# Fitting a minibinder to cytochrome c

The binder covers a mostly helical surface of cytochrome c from Pseudomonadota, where charged and polar side chains mix with small hydrophobic ones and adjoining loops form the rim. It is a 64-residue minibinder that presents two helices to this surface. Every structure and every effect on binding described here is computed, not measured.

Target sequence: MRFVLKTVMVLGLAGFALTAGAGEKRYTASNAKWQAECSSCHIAYPPQLLPAVSWQRILGGLDRHFGTDASMEAKATEEIGAFLAANAARGKRAQRAGNQIRITETPWFRHEHDEVAPAVWKSPKVKSAANCAACHLGAESGDYSEHNVRMPR

Starting binder: NKIEEYQALQKQLQSVQALAQLVKQQLKSMGGKDKKATALAEKFLKILQARIKDLQQQMRDVIQ

Predicted starting complex, target first:
């Protein structure tokens, strides 16, 4: 007596490859020279927050970097410039930012933070909209996800 | 080791030259519209060009 095996076809397996692109805000790209040189006065802002042309403007104007001389040797400027260009914003974020060099003045930044009361930006615990770490608890490690946000009291 | 030093410099030179080419392409696409933005990007390009000259000199120094 021979048994007949019935094969049940299991559809299944999804290569779950769809990335959650929009809304994922973990910026893991890092470079040692960029960390050392760009985090002395503020956190090193993720390259993905500005397009490449904006970073190029910033690096060309380091002698007047928002009122401070942050000039570097040409070797460091080149290495950091290559790192920024490789990881810069793309797509709509890049197109709408144009040549803007202030992250907080970009259209996407304003849209993402339009529910923050104006007084919060001036509070002693925040002081400016550029102080990402005041609300983004993982900002120094590149974690800007919404689940790791805490509004200061 | 001079061979490893020369090869490292050559790799750096190729990287800087590629970045300088990208900046030149961006400057052409701007078409001179934003003069202040153009001037800052040109200043960055000059930094890269100075870096290229320095790397070329270092490569000459390695082989004397």

Each round alters the parent sequence, meaning the best design so far, and is judged against it.

## 1. p.Gln12His and p.Gln26Asn

Q: Is a variant with p.Gln12His and p.Gln26Asn worth ordering?

A: Yes, predicted binding improves, and it becomes the parent sequence. In the binder's first helix, Gln12 only grazes target Lys75, whereas His12 hydrogen-bonds to target Glu78. The shorter Asn26 keeps glutamine's contact with target Val53 and adds a hydrogen bond to Gln56. Binder Arg51 also gains a salt bridge to Glu78 and eases away from the like-charged Lys75. Neither substitution can take sole credit.

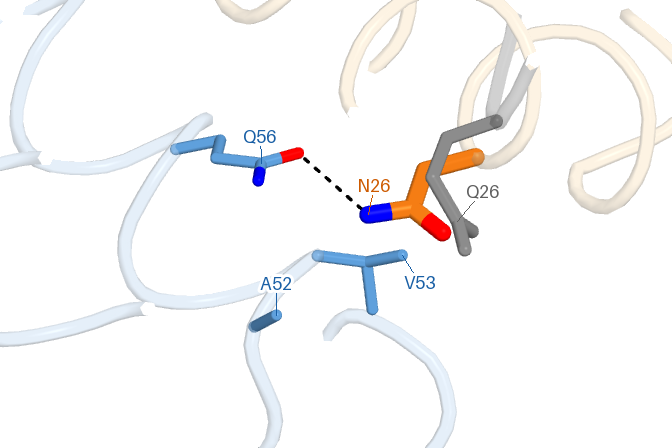
The p.Gln26Asn site beside target Ala52, Val53 and Gln56, with the old side chain gray, the new one orange and target residues blue. Throughout, dashed lines are the polar contacts of just the one model drawn; the description keeps to bonds found in a majority of the models.

## 2. p.Arg51Gln

Q: How does p.Arg51Gln change engagement with the target?

A: Predicted engagement weakens sharply, so the parent sequence stays. From the binder's second helix, Arg51 lies against target Ala74, Lys75 and Glu78, forming a salt bridge with the glutamate. The variant cannot be placed reliably. Glutamine is shorter and neutral, so the lost charge pairing is a likely cause.

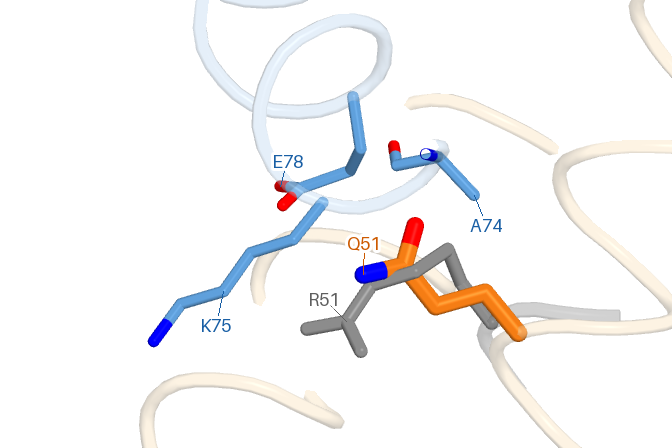
The p.Arg51Gln site with target Ala74, Lys75 and Glu78.

## 3. p.Ile47Ser

Q: Does p.Ile47Ser reduce binding?

A: Yes, predicted binding falls steeply, and the substitution is discarded. Ile47, in the binder's second helix, rests on target Ala74 and Thr77. With serine, no dependable binding arrangement emerges. A small polar side chain probably cannot cover this patch as a larger hydrophobic one does.

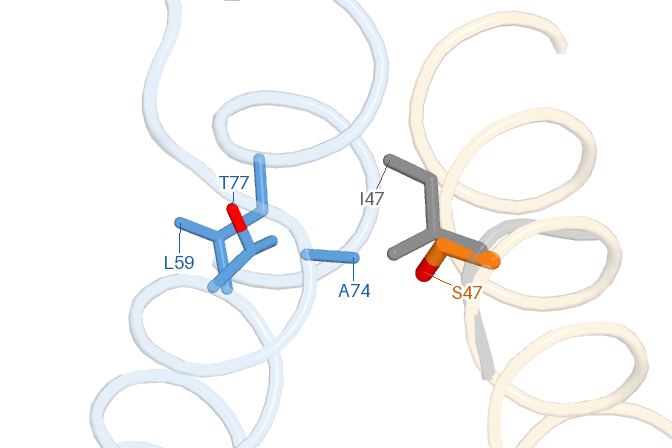
The p.Ile47Ser variant overlaid on the parent pose, near target Leu59, Ala74 and Thr77.

## 4. p.Leu22Trp, p.Phe44Gln and p.Arg51Tyr

Q: Would you keep or drop a variant with p.Leu22Trp, p.Phe44Gln and p.Arg51Tyr?

A: Drop it; predicted binding suffers greatly, and its position on the target is uncertain. Binder Leu22, which skims target Gln56 and Ala85, becomes much bulkier. Binder Phe44 gives up the ring that covers target Gln56, Leu59 and Thr77, and position 51 loses its charge. Round 2 suggests the last change could suffice, but the effects cannot be separated.

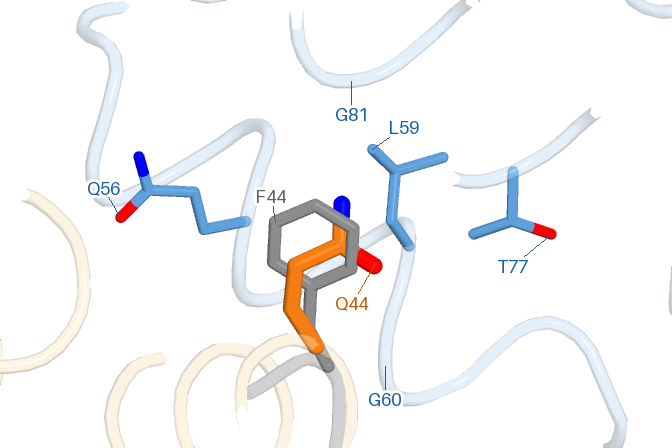
The p.Phe44Gln site overlaid on the parent pose, near target Gln56, Leu59 and Thr77.

## 5. p.Ile3Glu, p.Met30His and p.Ile47Leu

Q: Do p.Ile3Glu, p.Met30His and p.Ile47Leu make a tighter or a looser binder?

A: Tighter, by prediction, and all three enter the parent sequence. Binder position 3 makes no lasting target contact either way. Farther along the first helix, His30 brushes target Val53 and Arg57, where methionine had no stable contact. Leu47 preserves the hydrophobic cover over target Ala74 and Thr77, and binder His12 settles against Glu78. These modest changes do not single out a cause.

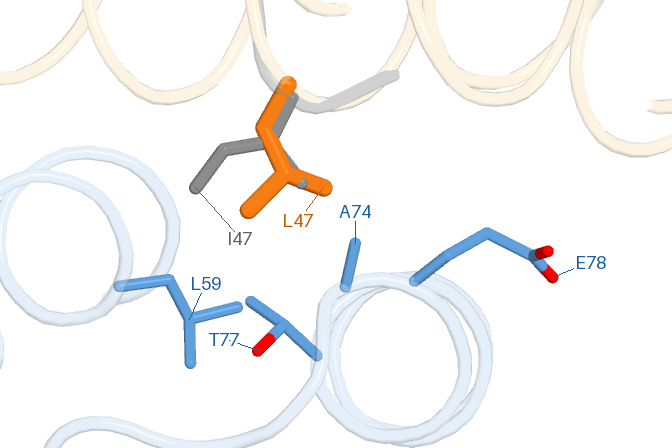
The p.Ile47Leu site with target Leu59, Ala74, Thr77 and Glu78.

## 6. p.Lys36Glu

Q: If you are considering ordering p.Lys36Glu, should you expect better or worse binding?

A: Neither; predicted binding is about the same, and Lys36 stays. This position in the binder's second helix has no persistent target contact with either residue, which probably explains why reversing its charge matters so little.

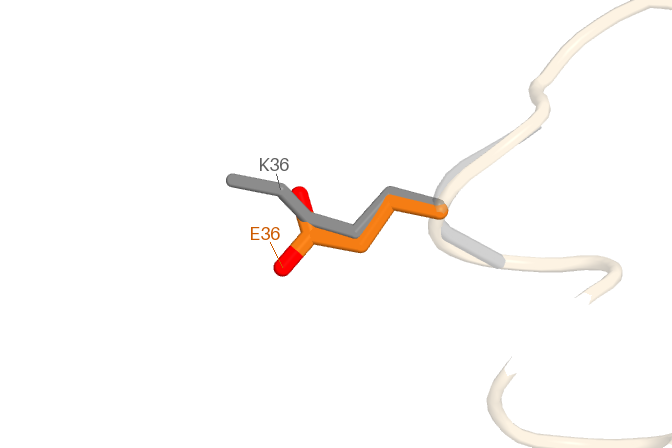
The p.Lys36Glu site, with no target residue close enough to draw.

## 7. p.Arg51Leu

Q: What does p.Arg51Leu do to engagement?

A: It greatly weakens modelled engagement and is not retained. Leucine still contacts target Ala74, Lys75 and Glu78, but cannot form arginine's salt bridge. New contacts to Glu78 from binder Ser15 and Leu19 do not compensate. With glutamine also faring badly, the inference is that this site needs the charge, beyond simple packing.

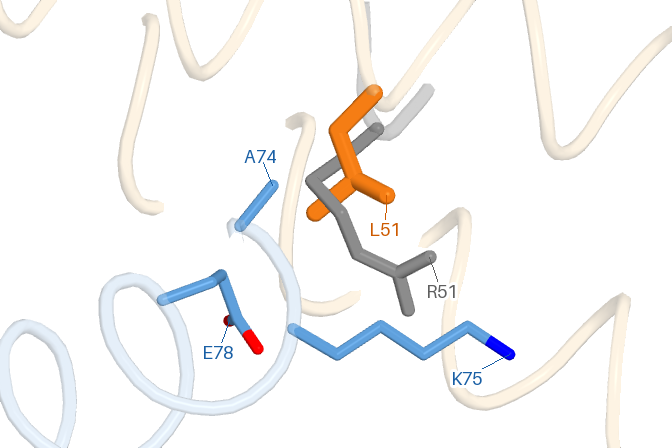
The p.Arg51Leu site with target Ala74, Lys75 and Glu78.

## 8. p.Ala41Leu

Q: Does p.Ala41Leu reduce binding?

A: No, it increases predicted binding and joins the parent sequence. Ala41, in the binder's second helix, hardly reaches target Gln56 and Arg57. Leucine nestles against both and extends to Val53. It probably fills spare room, since even polar residues such as glutamine and arginine have carbon stems that suit a hydrophobic neighbor.

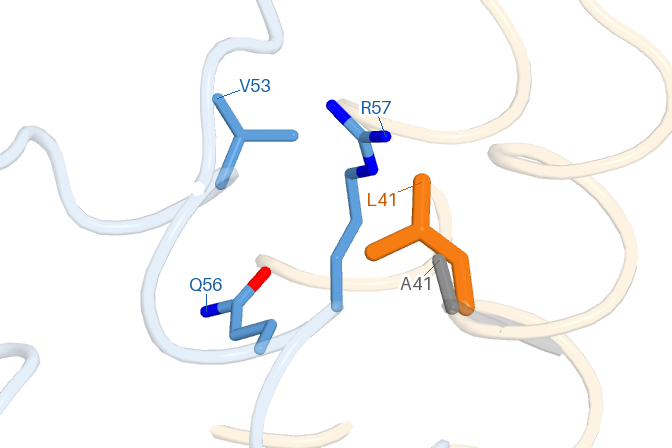
The p.Ala41Leu site with target Val53, Gln56 and Arg57.

## 9. p.Asn26Asp and p.Arg51Gln

Q: Would you keep or drop the combination of p.Asn26Asp and p.Arg51Gln?

A: Drop it; predicted binding deteriorates badly, with no trustworthy placement. Binder Asn26, which contacts target Val53 and hydrogen-bonds to Gln56, becomes acidic, while position 51 again loses its bridge to target Glu78. Because p.Arg51Gln is so damaging alone in round 2, this says little about aspartate.

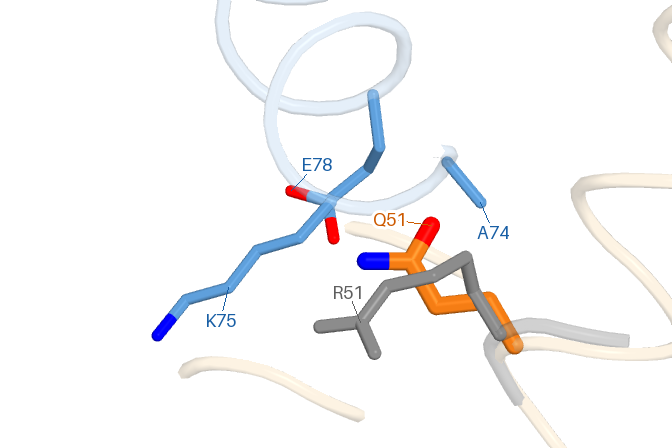
The p.Arg51Gln site overlaid on the parent pose, near target Ala74, Lys75 and Glu78.

## 10. p.Asn26Met, p.His30Tyr and p.Phe44Trp

Q: Is a variant with p.Asn26Met, p.His30Tyr and p.Phe44Trp tighter or looser than the parent sequence?

A: Looser in the prediction, so it is set aside. The binder sits differently. Met26 touches target Gln56 and Ala85 but lacks asparagine's hydrogen bond. His30 contacts target Val53 and Asn99 in the parent, whereas Tyr30 merely grazes Ala52. Trp44 hydrogen-bonds to target Gln56 but leaves Leu59 and Thr77 for Val53, Arg57 and Gly60. Added bulk may force the move, though no one substitution can be blamed.

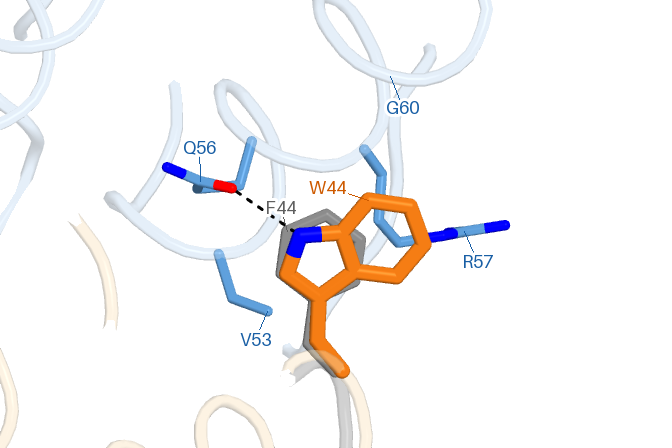
The p.Phe44Trp site with the old binder overlaid on the new pose, near target Val53, Gln56, Arg57 and Gly60.

## 11. p.Leu40Asp

Q: Is p.Leu40Asp worth ordering?

A: Yes, computed binding improves, and this is the new parent sequence. Leu40, in the binder's second helix, simply leans on target Arg57. Aspartate keeps that contact and forms salt bridges with Arg57 and Arg64, so charge complementarity probably drives the gain. Binder His30 also reaches target Gly98, and Asp34 in the binder's loop hydrogen-bonds to target Asn99.

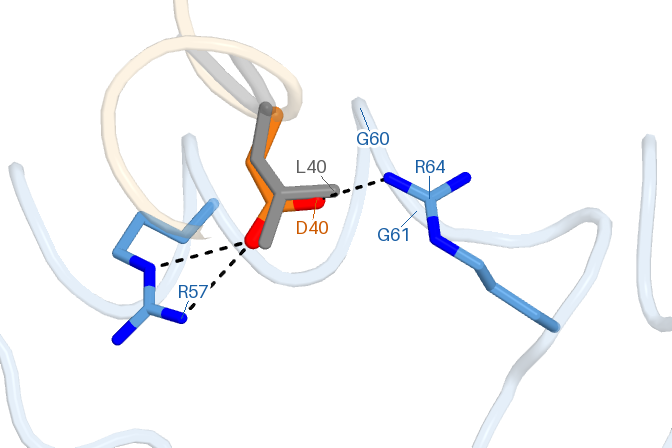
The p.Leu40Asp site with target Arg57, Gly60, Gly61 and Arg64.

## 12. p.Leu22Gln

Q: How does p.Leu22Gln alter engagement?

A: Predicted engagement is essentially unchanged, and Leu22 remains. From the binder's first helix, leucine lightly touches target Ala52, Gln56 and Ala85, while glutamine hydrogen-bonds to Gln56. A bond at the interface edge may do little more than replace one with water.

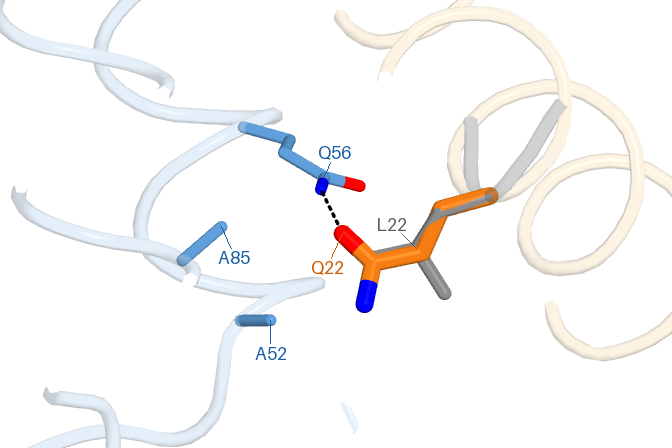
The p.Leu22Gln site with target Ala52, Gln56 and Ala85.

## 13. p.Leu41Arg

Q: Does p.Leu41Arg reduce binding?

A: Yes, the predicted loss is large, so leucine stays. The binder adopts another pose, with position 41 leaving target Val53, Gln56 and Arg57 for target Ser40. A long, positive side chain probably fits poorly beside Arg57, where uncharged leucine sits comfortably.

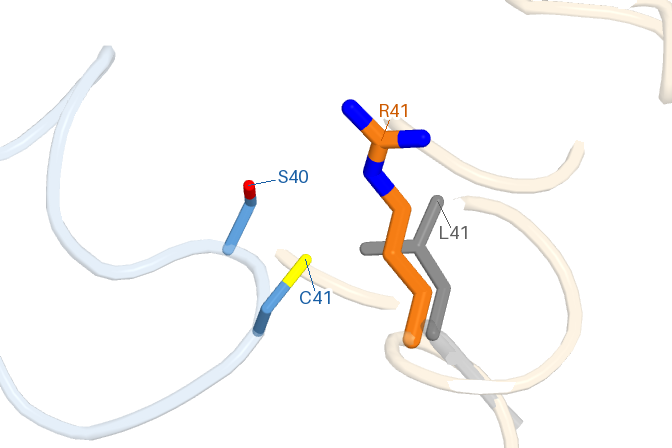
The p.Leu41Arg site with the old binder overlaid on the new pose, near target Ser40 and Cys41.

## 14. p.His12Arg and p.His30Asn

Q: Would you keep or drop a variant with p.His12Arg and p.His30Asn?

A: Drop it; predicted binding is much poorer. Binder His12 hydrogen-bonds to target Glu78, and binder His30 lies against target Val53, Gly98 and Asn99. Neither replacement holds a contact, and the binder shifts. Arginine could in principle pair with Glu78 but does not here. Either histidine, or both, may matter.

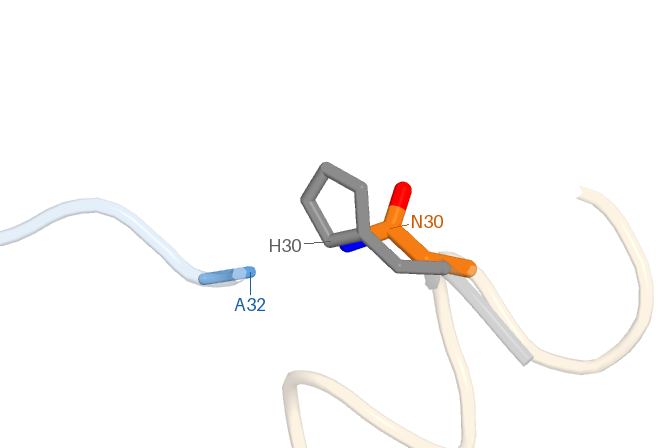
The p.His30Asn site with the old binder overlaid on the new pose, near target Ala32.

## 15. p.Leu22Thr, p.Val23Leu and p.Leu48Lys

Q: Do p.Leu22Thr, p.Val23Leu and p.Leu48Lys tighten or loosen binding?

A: They loosen predicted binding considerably and are not carried forward. Binder Thr22 retains only a faint touch on target Gln56, and Leu23 contacts that residue as valine does. Lys48 keeps leucine's contact with target Glu78, adding a salt bridge to it and a hydrogen bond to Thr77. However, binder Leu19, Lys43 and Leu47 lose contact with target Ala82, Gly60 and Ala74, respectively. Lost packing may outweigh the new bonds, but the responsible substitution is unknown.

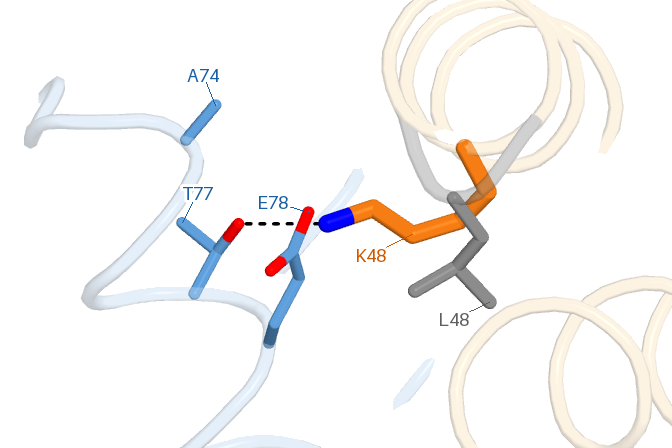
The p.Leu48Lys site with target Ala74, Thr77 and Glu78.

## 16. p.Phe44Tyr

Q: Would ordering p.Phe44Tyr get you better or worse binding?

A: Neither; predicted binding holds, and Phe44 stays. Both binder rings cover target Gln56, Leu59 and Thr77. Tyrosine's hydroxyl gains no hydrogen bond to the target, suggesting that the shared ring does the work.

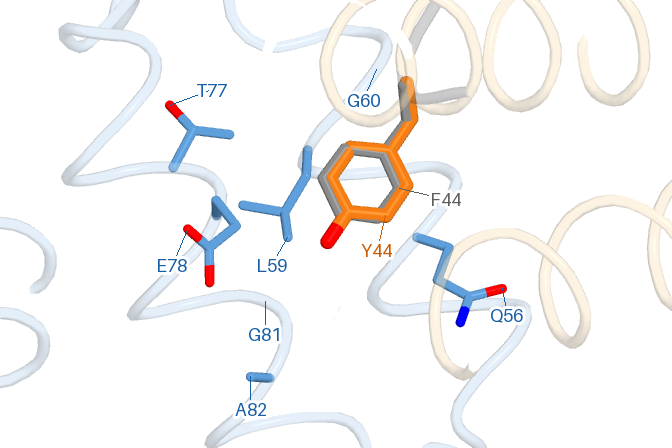
The p.Phe44Tyr site with nearby target residues, including Gln56, Leu59 and Thr77.

## 17. p.Ala39Gln

Q: How does p.Ala39Gln affect engagement?

A: Modelled engagement stays about level, and Ala39 is kept. At this position in the binder's second helix, both residues only skim target Arg64. The longer side chain apparently finds nothing more to hold.

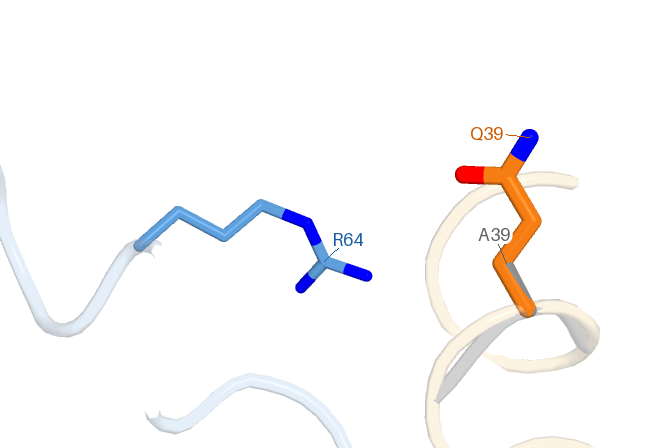
The p.Ala39Gln site with target Arg64.

## 18. p.Asn26Ser

Q: Does p.Asn26Ser reduce binding?

A: No, predicted binding holds, and the parent sequence stands. Like asparagine, binder Ser26 contacts target Val53 and hydrogen-bonds to Gln56. Either short polar side chain seems able to fill this role.

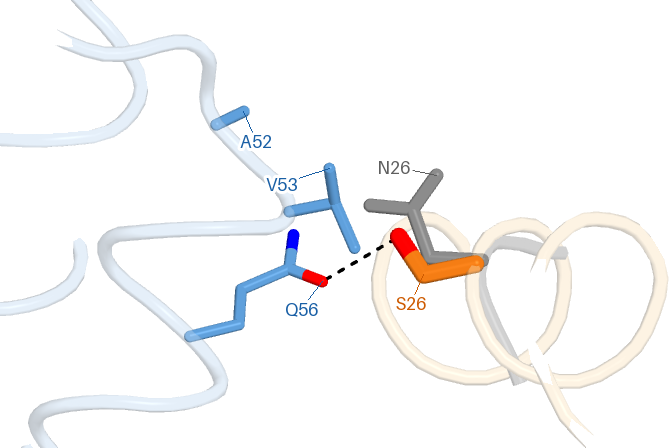
The p.Asn26Ser site with target Ala52, Val53 and Gln56.

## What this target wants from a binder

The best design comes from round 11 and is predicted to bind far better than the start, with a confidently modelled interface. It carries p.Ile3Glu, p.Gln12His, p.Gln26Asn, p.Met30His, p.Leu40Asp, p.Ala41Leu and p.Ile47Leu.

Final binder: NKEEEYQALQKHLQSVQALAQLVKQNLKSHGGKDKKATADLEKFLKLLQARIKDLQQQMRDVIQ

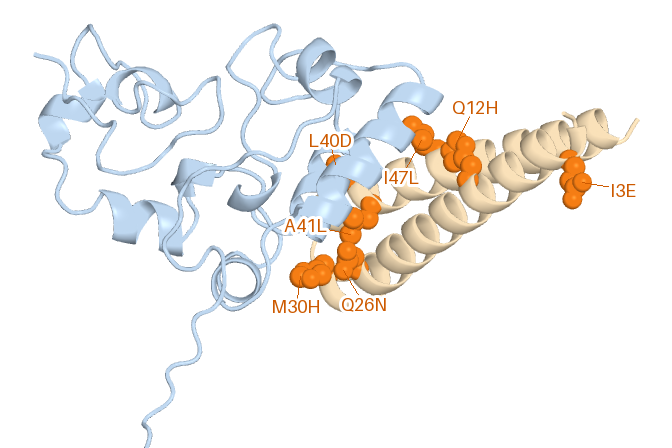
The final complex, with the target pale blue, the binder pale orange and side chains that differ from the start as orange spheres.

The predictions favor hydrophobic packing flanked by complementary charges along the binder's second helix. Binder Arg51 pairs with target Glu78, and binder Asp40 with target Arg57 and Arg64. Between them, the preferred binder residues are leucine at 41 against target Val53, Gln56 and Arg57, phenylalanine or tyrosine at 44 over Leu59 and Thr77, and leucine or isoleucine at 47 over Ala74 and Thr77.

On the first helix, the predictions favor asparagine or serine at 26 to hydrogen-bond with target Gln56. They also support keeping the histidines at 12 and 30, although neither is tested alone. Binder positions 22, 36 and 39 tolerate the single substitutions tried.

The predictions argue against neutralizing binder Arg51, shrinking position 47 to serine, or placing arginine at 41. They also caution that an extra hydrogen bond or salt bridge need not improve a design, especially when existing packing is lost.